Scientist: A phenylalanine sits in a loop at this site on the target, a DUF6434 domain-containing protein from Oxalobacteraceae. The binder is a 91-residue minibinder.

The target sequence is: MEFDWHGGIISRHTVVDVHYRNTQNVRRFLLAQCGPQFTFQRDFMAWIRDGAAKTMGDVADEWLRRHRIAR

The starting binder is: SLHPRYISPREAKEKLKKLREAVEKLKKRPGLSKRKKRILKHIEKDAKKVEKLIEKLEKKRGKMSKEERQKVIEEIIDLLEIMDVNILWVE

The two are predicted to dock like this:
Amino acid sequence: MEFDWHGGIISRHTVVDVHYRNTQNVRRFLLAQCGPQFTFQRDFMAWIRDGAAKTMGDVADEWLRRHRIAR
Amino acid sequence: SLHPRYISPREAKEKLKKLREAVEKLKKRPGLSKRKKRILKHIEKDAKKVEKLIEKLEKKRGKMSKEERQKVIEEIIDLLEIMDVNILWVE
């Protein structure tokens, strides 16, 4: 049984697996974690794609790291 | 606080058309993996959703509250963004 990236409950420890997809479900999670500034960006989504082992918590933390200076 | 995001039905149609053209070019490439083919299918589902949401804005003008109309506009913008990054994942 694979995780449902469209409707499954995403948490900070949810693993970004080979079935990961850029979905509204992912967007909602990242908005909750990162705040209203979050938006899908090509360079950021490419970083997610690169295959490095990570969780959705790691994804949220990396977004915040990249954007904390852009005030 | 954030300002409400906006796209007109005309602008949304133009963006959707460009994204669909990109999808059609990608579908014609030889050697697409199963994963990439599944991503393309999801992009096409999102395109159909955007199309229906645009039709809703046009067909139900005057029948939606301002709040409901804004939520539909934001969903269109969200889906167009998702389509764009999923196209990147196939490229």

How do they meet?

Colleague: Mostly through the binder's third helix, which covers that phenylalanine, F40, while its second helix lies by the target's V18 to R21 loop. All structures and binding effects here come from computed models of the complex and its interface, not from measurement.

Scientist: Take the starting binder as the parent sequence. What does the replacement V85D do?

Colleague: V85, in the third helix, rests against the target's N22, F40, R42 and M45. The mutant is computed to be strongly unfavorable, and it has no reliable placement on the target. Burying a carboxylate beside F40 and M45 probably costs more than the nearby arginine can repay.

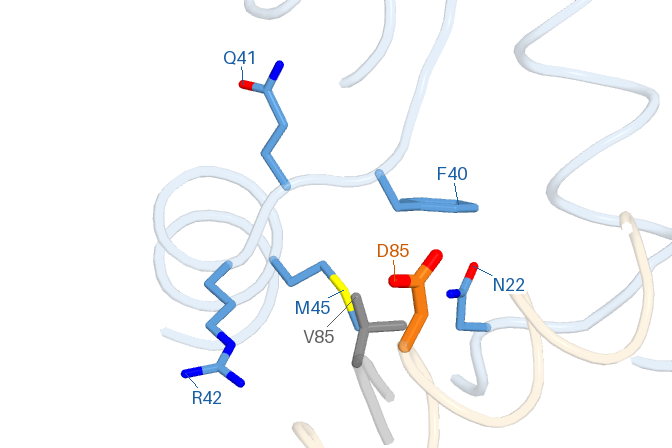
V85D near target N22, F40, R42 and M45, with the old side chain gray, the new one orange and target residues blue. The close-ups each come from a single predicted structure, whose polar contacts are dashed; only those that persist from model to model count as bonds in the text.

Scientist: And V85I, at the same spot?

Colleague: This adds a carbon to the valine facing the target's F40 and M45. It is computed to be unfavorable, though less so than aspartate, and again the bound arrangement is uncertain. The pocket may be too tight for a larger hydrophobic group.

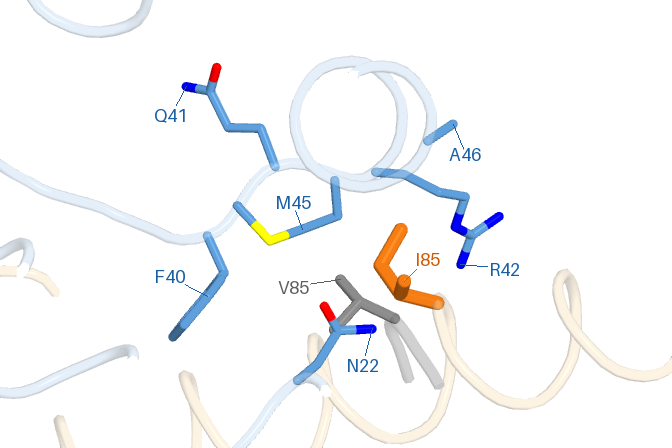
V85I among target N22, F40, R42, M45 and A46.

Scientist: What about H3P?

Colleague: H3 lies in the binder's opening loop and makes no lasting contact with the target. The replacement is computed to be favorable and enters the parent sequence. Proline makes no lasting contact either, although the binder's D84 now leans on target R42. Any benefit seems indirect, perhaps from a stiffer loop.

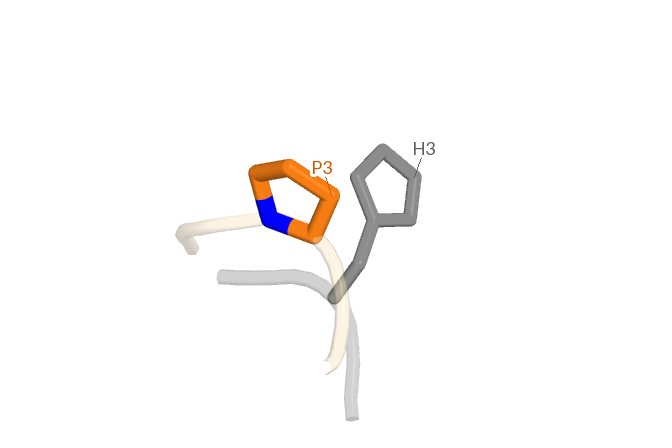
H3P, with no target residue near enough to draw.

Scientist: How does R35W fare?

Colleague: R35, in the second helix, hydrogen-bonds to the backbone of target V18 and sits near the similarly charged R21. Tryptophan here is computed to be highly unfavorable. No dependable complex emerges, so I can only suggest that the broad, rigid ring fits poorly along this loop.

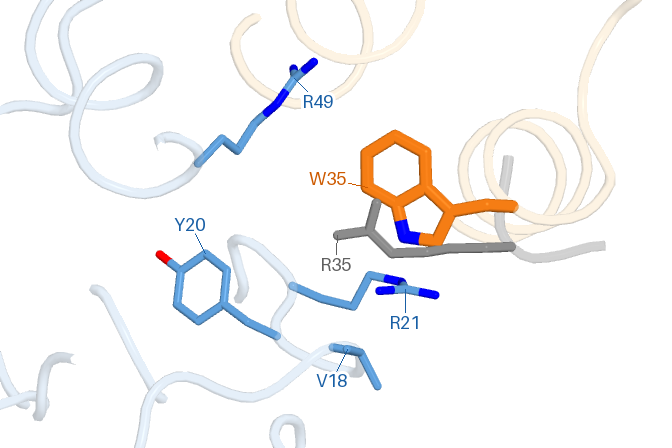
R35W beside target V18, Y20, R21 and R49.

Scientist: Suppose the replacement is E81D.

Colleague: E81, in the third helix, only grazes the target's T39 and F40. Shortening it is computed to be very unfavorable, leaving the binder without a well-defined position. Such light contacts don't explain that, though aspartate's lower helix propensity might contribute.

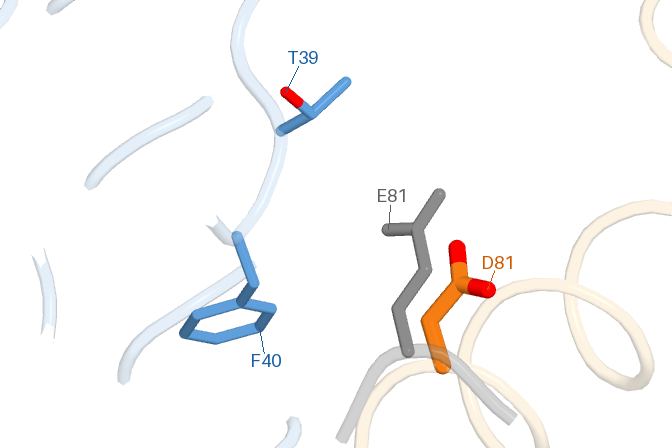
E81D next to target T39 and F40.

Scientist: What happens with R38K/I82D/L88V?

Colleague: R38, in the second helix, is near the positive charge of target R21. In the third helix, I82 nestles against target T23, Q24 and F40, and L88 against R42 and A46. Together the replacements are computed to be strongly unfavorable, with no trustworthy docking. A charge pressed against F40 is a plausible cause, but the three effects can't be separated.

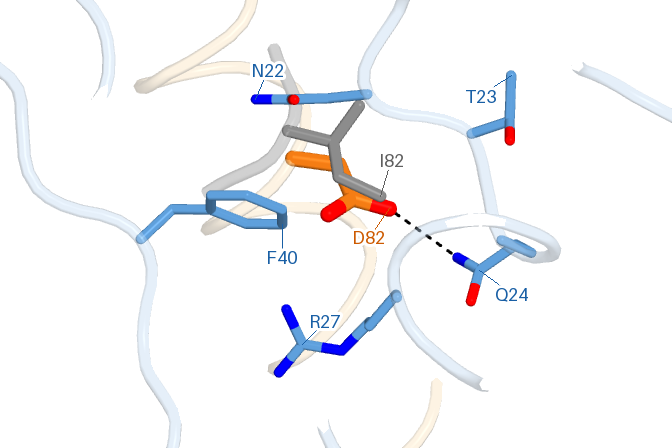
I82D near target T23, Q24, R27 and F40.

Scientist: And W89F?

Colleague: W89, late in the third helix, touches the target's Y20, N22, M45, I48 and R49, and donates a hydrogen bond to the M45 backbone. This mutant is computed to be favorable and becomes the parent sequence. Phenylalanine keeps Y20, M45 and R49 without that bond. Meanwhile the binder's V85 backbone bonds to target N22, N86 settles against N22, and L88 reaches R49. The smaller ring may let the helix seat better.

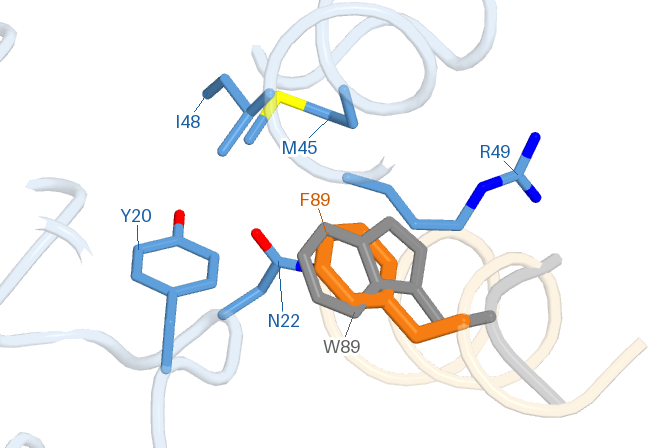
W89F among target Y20, N22, M45, I48 and R49.

Scientist: What does R35L do on that parent?

Colleague: Here R35 hydrogen-bonds to the backbone of target V18 and Y20. Leucine is computed to be sharply unfavorable, and the model can't place the binder with confidence. Leucine's side chain cannot form those bonds, which may matter in this particular parent sequence.

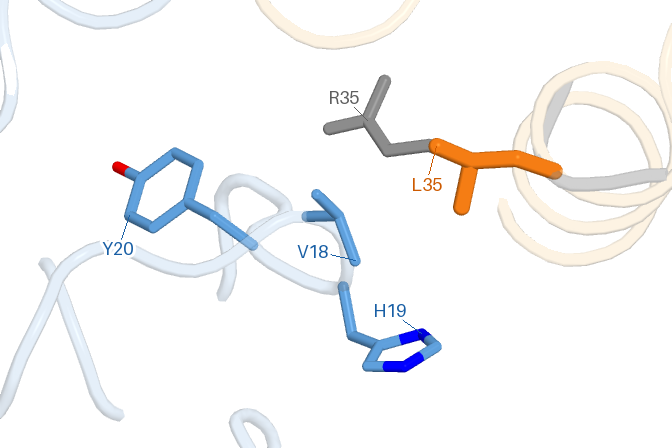
R35L overlaid on the parent's pose, by target V18, H19 and Y20.

Scientist: How about H42Y?

Colleague: H42, in the second helix, lies against target R21 and hydrogen-bonds to it. Tyrosine is computed to be favorable, so it joins the parent sequence. It preserves both interactions and also contacts target H6. The longer aromatic side chain probably bridges the two residues while still offering a polar group.

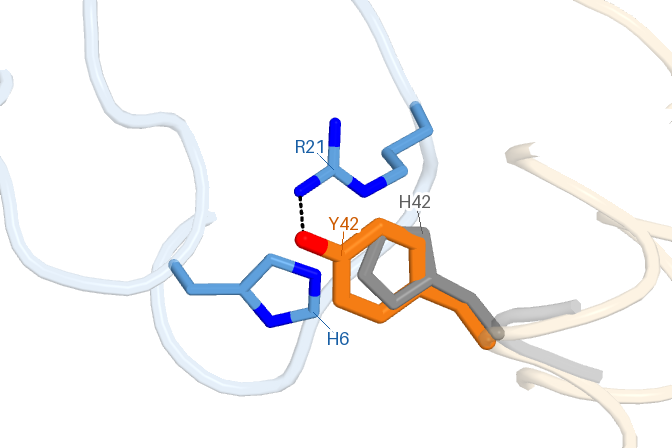
H42Y with target H6 and R21.

Scientist: What comes of I82A?

Colleague: I82 is the third-helix residue lying on target T23, Q24 and F40. Trimming it is computed to be very unfavorable. Alanine retains only F40. The binder's I39, Y42 and L79 pick up target R21, T23 and Q24 respectively, but Y42 loses its hold on R21. It looks as though the interface shifts around the missing bulk without making up for it.

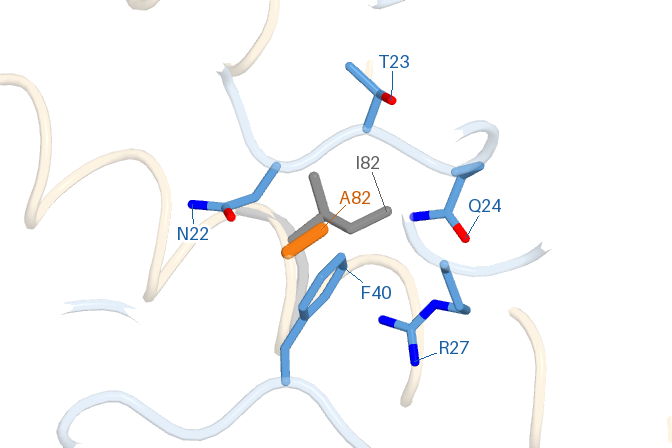
I82A facing target T23, Q24, R27 and F40.

Scientist: And the combination E81H/N86R/F89L?

Colleague: All are in the third helix. E81 brushes target T39 and F40, N86 hydrogen-bonds to both the side chain and backbone of N22, and F89 rests on Y20, M45 and R49. The mutant is computed to be highly unfavorable and yields no convincing bound structure. Losing the amide pairing or the aromatic ring could be responsible, but no single replacement can be blamed.

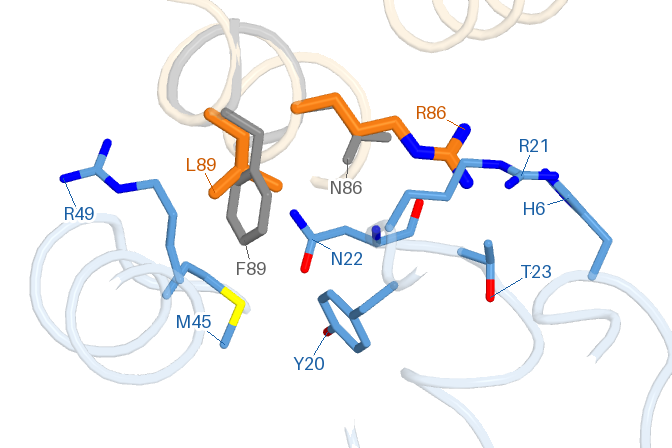
F89L and N86R overlaid on the parent's pose, near target Y20, N22, M45 and R49.

Scientist: What about R10K/R35L/K71E?

Colleague: R10, in the first helix, and K71, in the third, have no persistent target contacts. R35 touches target V18 and bonds to the backbone of V18 and Y20. This set is computed to be favorable, and all three pass into the parent sequence. L35 lies against target V18 and H19, while K10 and E71 stay out of the interface.

Scientist: But R35L alone goes the other way. Why?

Colleague: The contacts don't settle that. This mutant also carries Y42 and the two other replacements, any of which might let nonpolar packing stand in for the backbone bonds. A replacement's predicted effect can depend on the sequence around it.

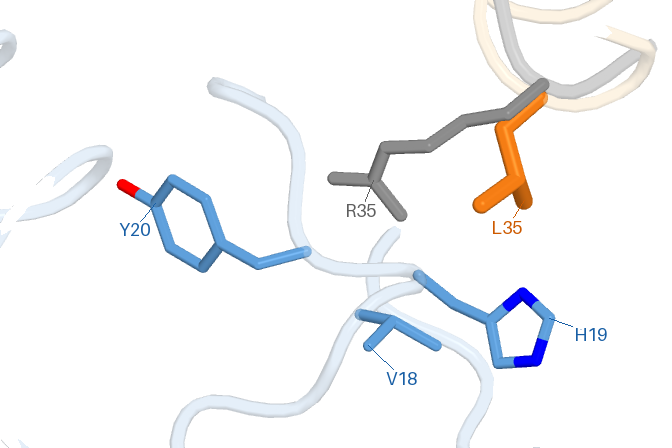
R35L alongside target V18, H19 and Y20.

Scientist: How does Y42K come out?

Colleague: The binder's Y42 spans target H6 and R21, with a hydrogen bond to the arginine. Lysine is computed to be strongly unfavorable, and no clear binding mode is found. It likely sacrifices the ring's packing while bringing a positive charge up to R21.

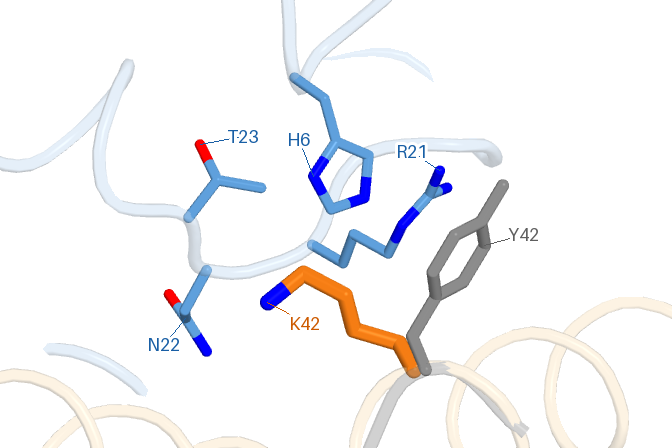
Y42K overlaid on the parent's pose, near target H6, R21, N22 and T23.

Scientist: What does V85S do?

Colleague: V85 fills the space among target N22, F40, R42 and M45, its backbone bonded to N22. Serine is computed to be unfavorable by a wide margin. It hydrogen-bonds to N22 but packs only against F40. The binder's F89 gains target N22, yet Y42 loses H6, L88 loses its packing on R49, and D84's salt bridge to R42 breaks. A small polar group apparently underfills the pocket and loosens its surroundings.

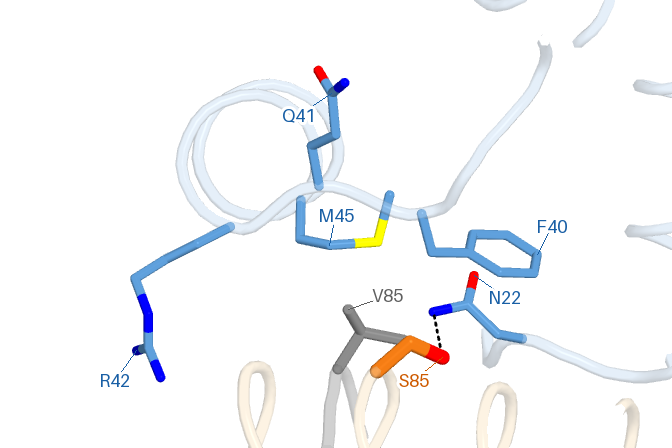
V85S among target N22, F40, R42 and M45.

Scientist: And I87V?

Colleague: I87, in the third helix, has only glancing contact with target R42. The replacement is computed to be about neutral, so the parent sequence stays. Valine skims R42 in the same way, though the binder's L88 no longer packs against target R49. The missing carbon probably contributes little at this edge.

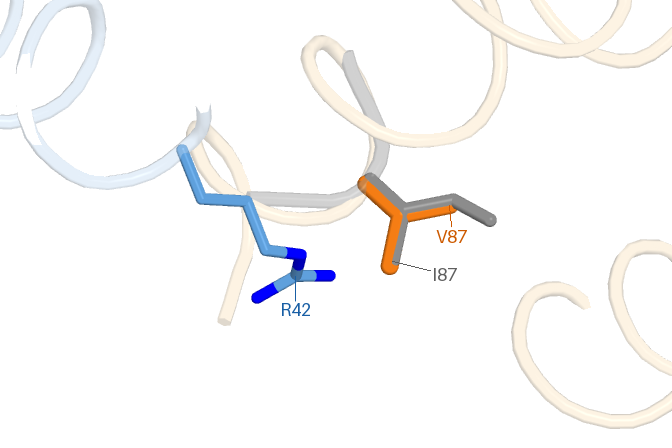
I87V beside target R42.

Scientist: What about D78E?

Colleague: D78, in the third helix, lies against target R27 and forms a salt bridge with it. Glutamate is computed to make little difference and isn't kept. It maintains both interactions and adds a hydrogen bond to target Q24. The charge seems to matter more than the reach.

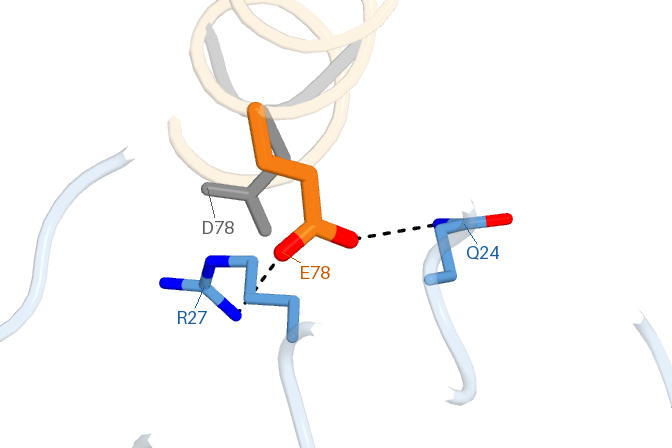
D78E with target Q24 and R27.

Scientist: Which design comes out best overall?

Colleague: The one carrying H3P/R10K/R35L/H42Y/K71E/W89F. It is computed to be far more favorable than the start, and its interface is predicted with confidence.

Its sequence is: SLPPRYISPKEAKEKLKKLREAVEKLKKRPGLSKLKKRILKYIEKDAKKVEKLIEKLEKKRGKMSKEERQEVIEEIIDLLEIMDVNILFVE

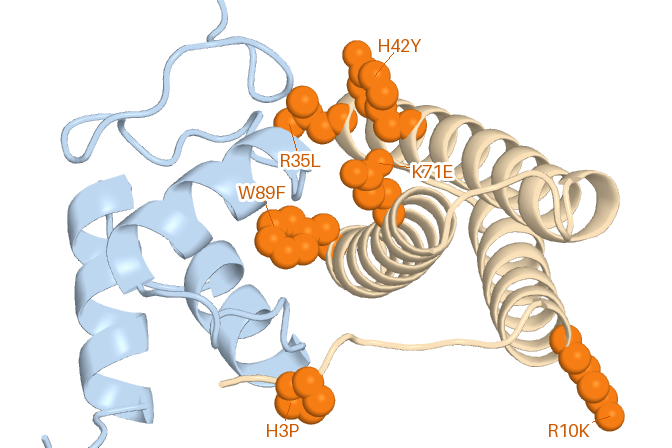
The whole final complex, with the target pale blue, the binder pale orange and side chains that differ from the start as orange spheres.

Scientist: So what does this target want from a binder?

Colleague: The predictions favor a helix with a closely fitted hydrophobic face. That means isoleucine at binder position 82 over target F40, valine at 85 between F40 and M45, and phenylalanine in preference to tryptophan at 89, against Y20, M45 and R49. The binder's L88 extends that face and N86 pairs with target N22, though neither is changed on its own.

Around this core, the modelled binder meets the target's arginines with acids: either aspartate or glutamate at 78 for R27, and D84 and E91 for R42. On the second helix, the predictions favor tyrosine at 42 across target H6 and R21, while leucine at 35 is supported only alongside the other final replacements.

They argue against a charged, polar or larger residue at 85, lost bulk at 82, lysine at 42, tryptophan at 35 and aspartate at 81.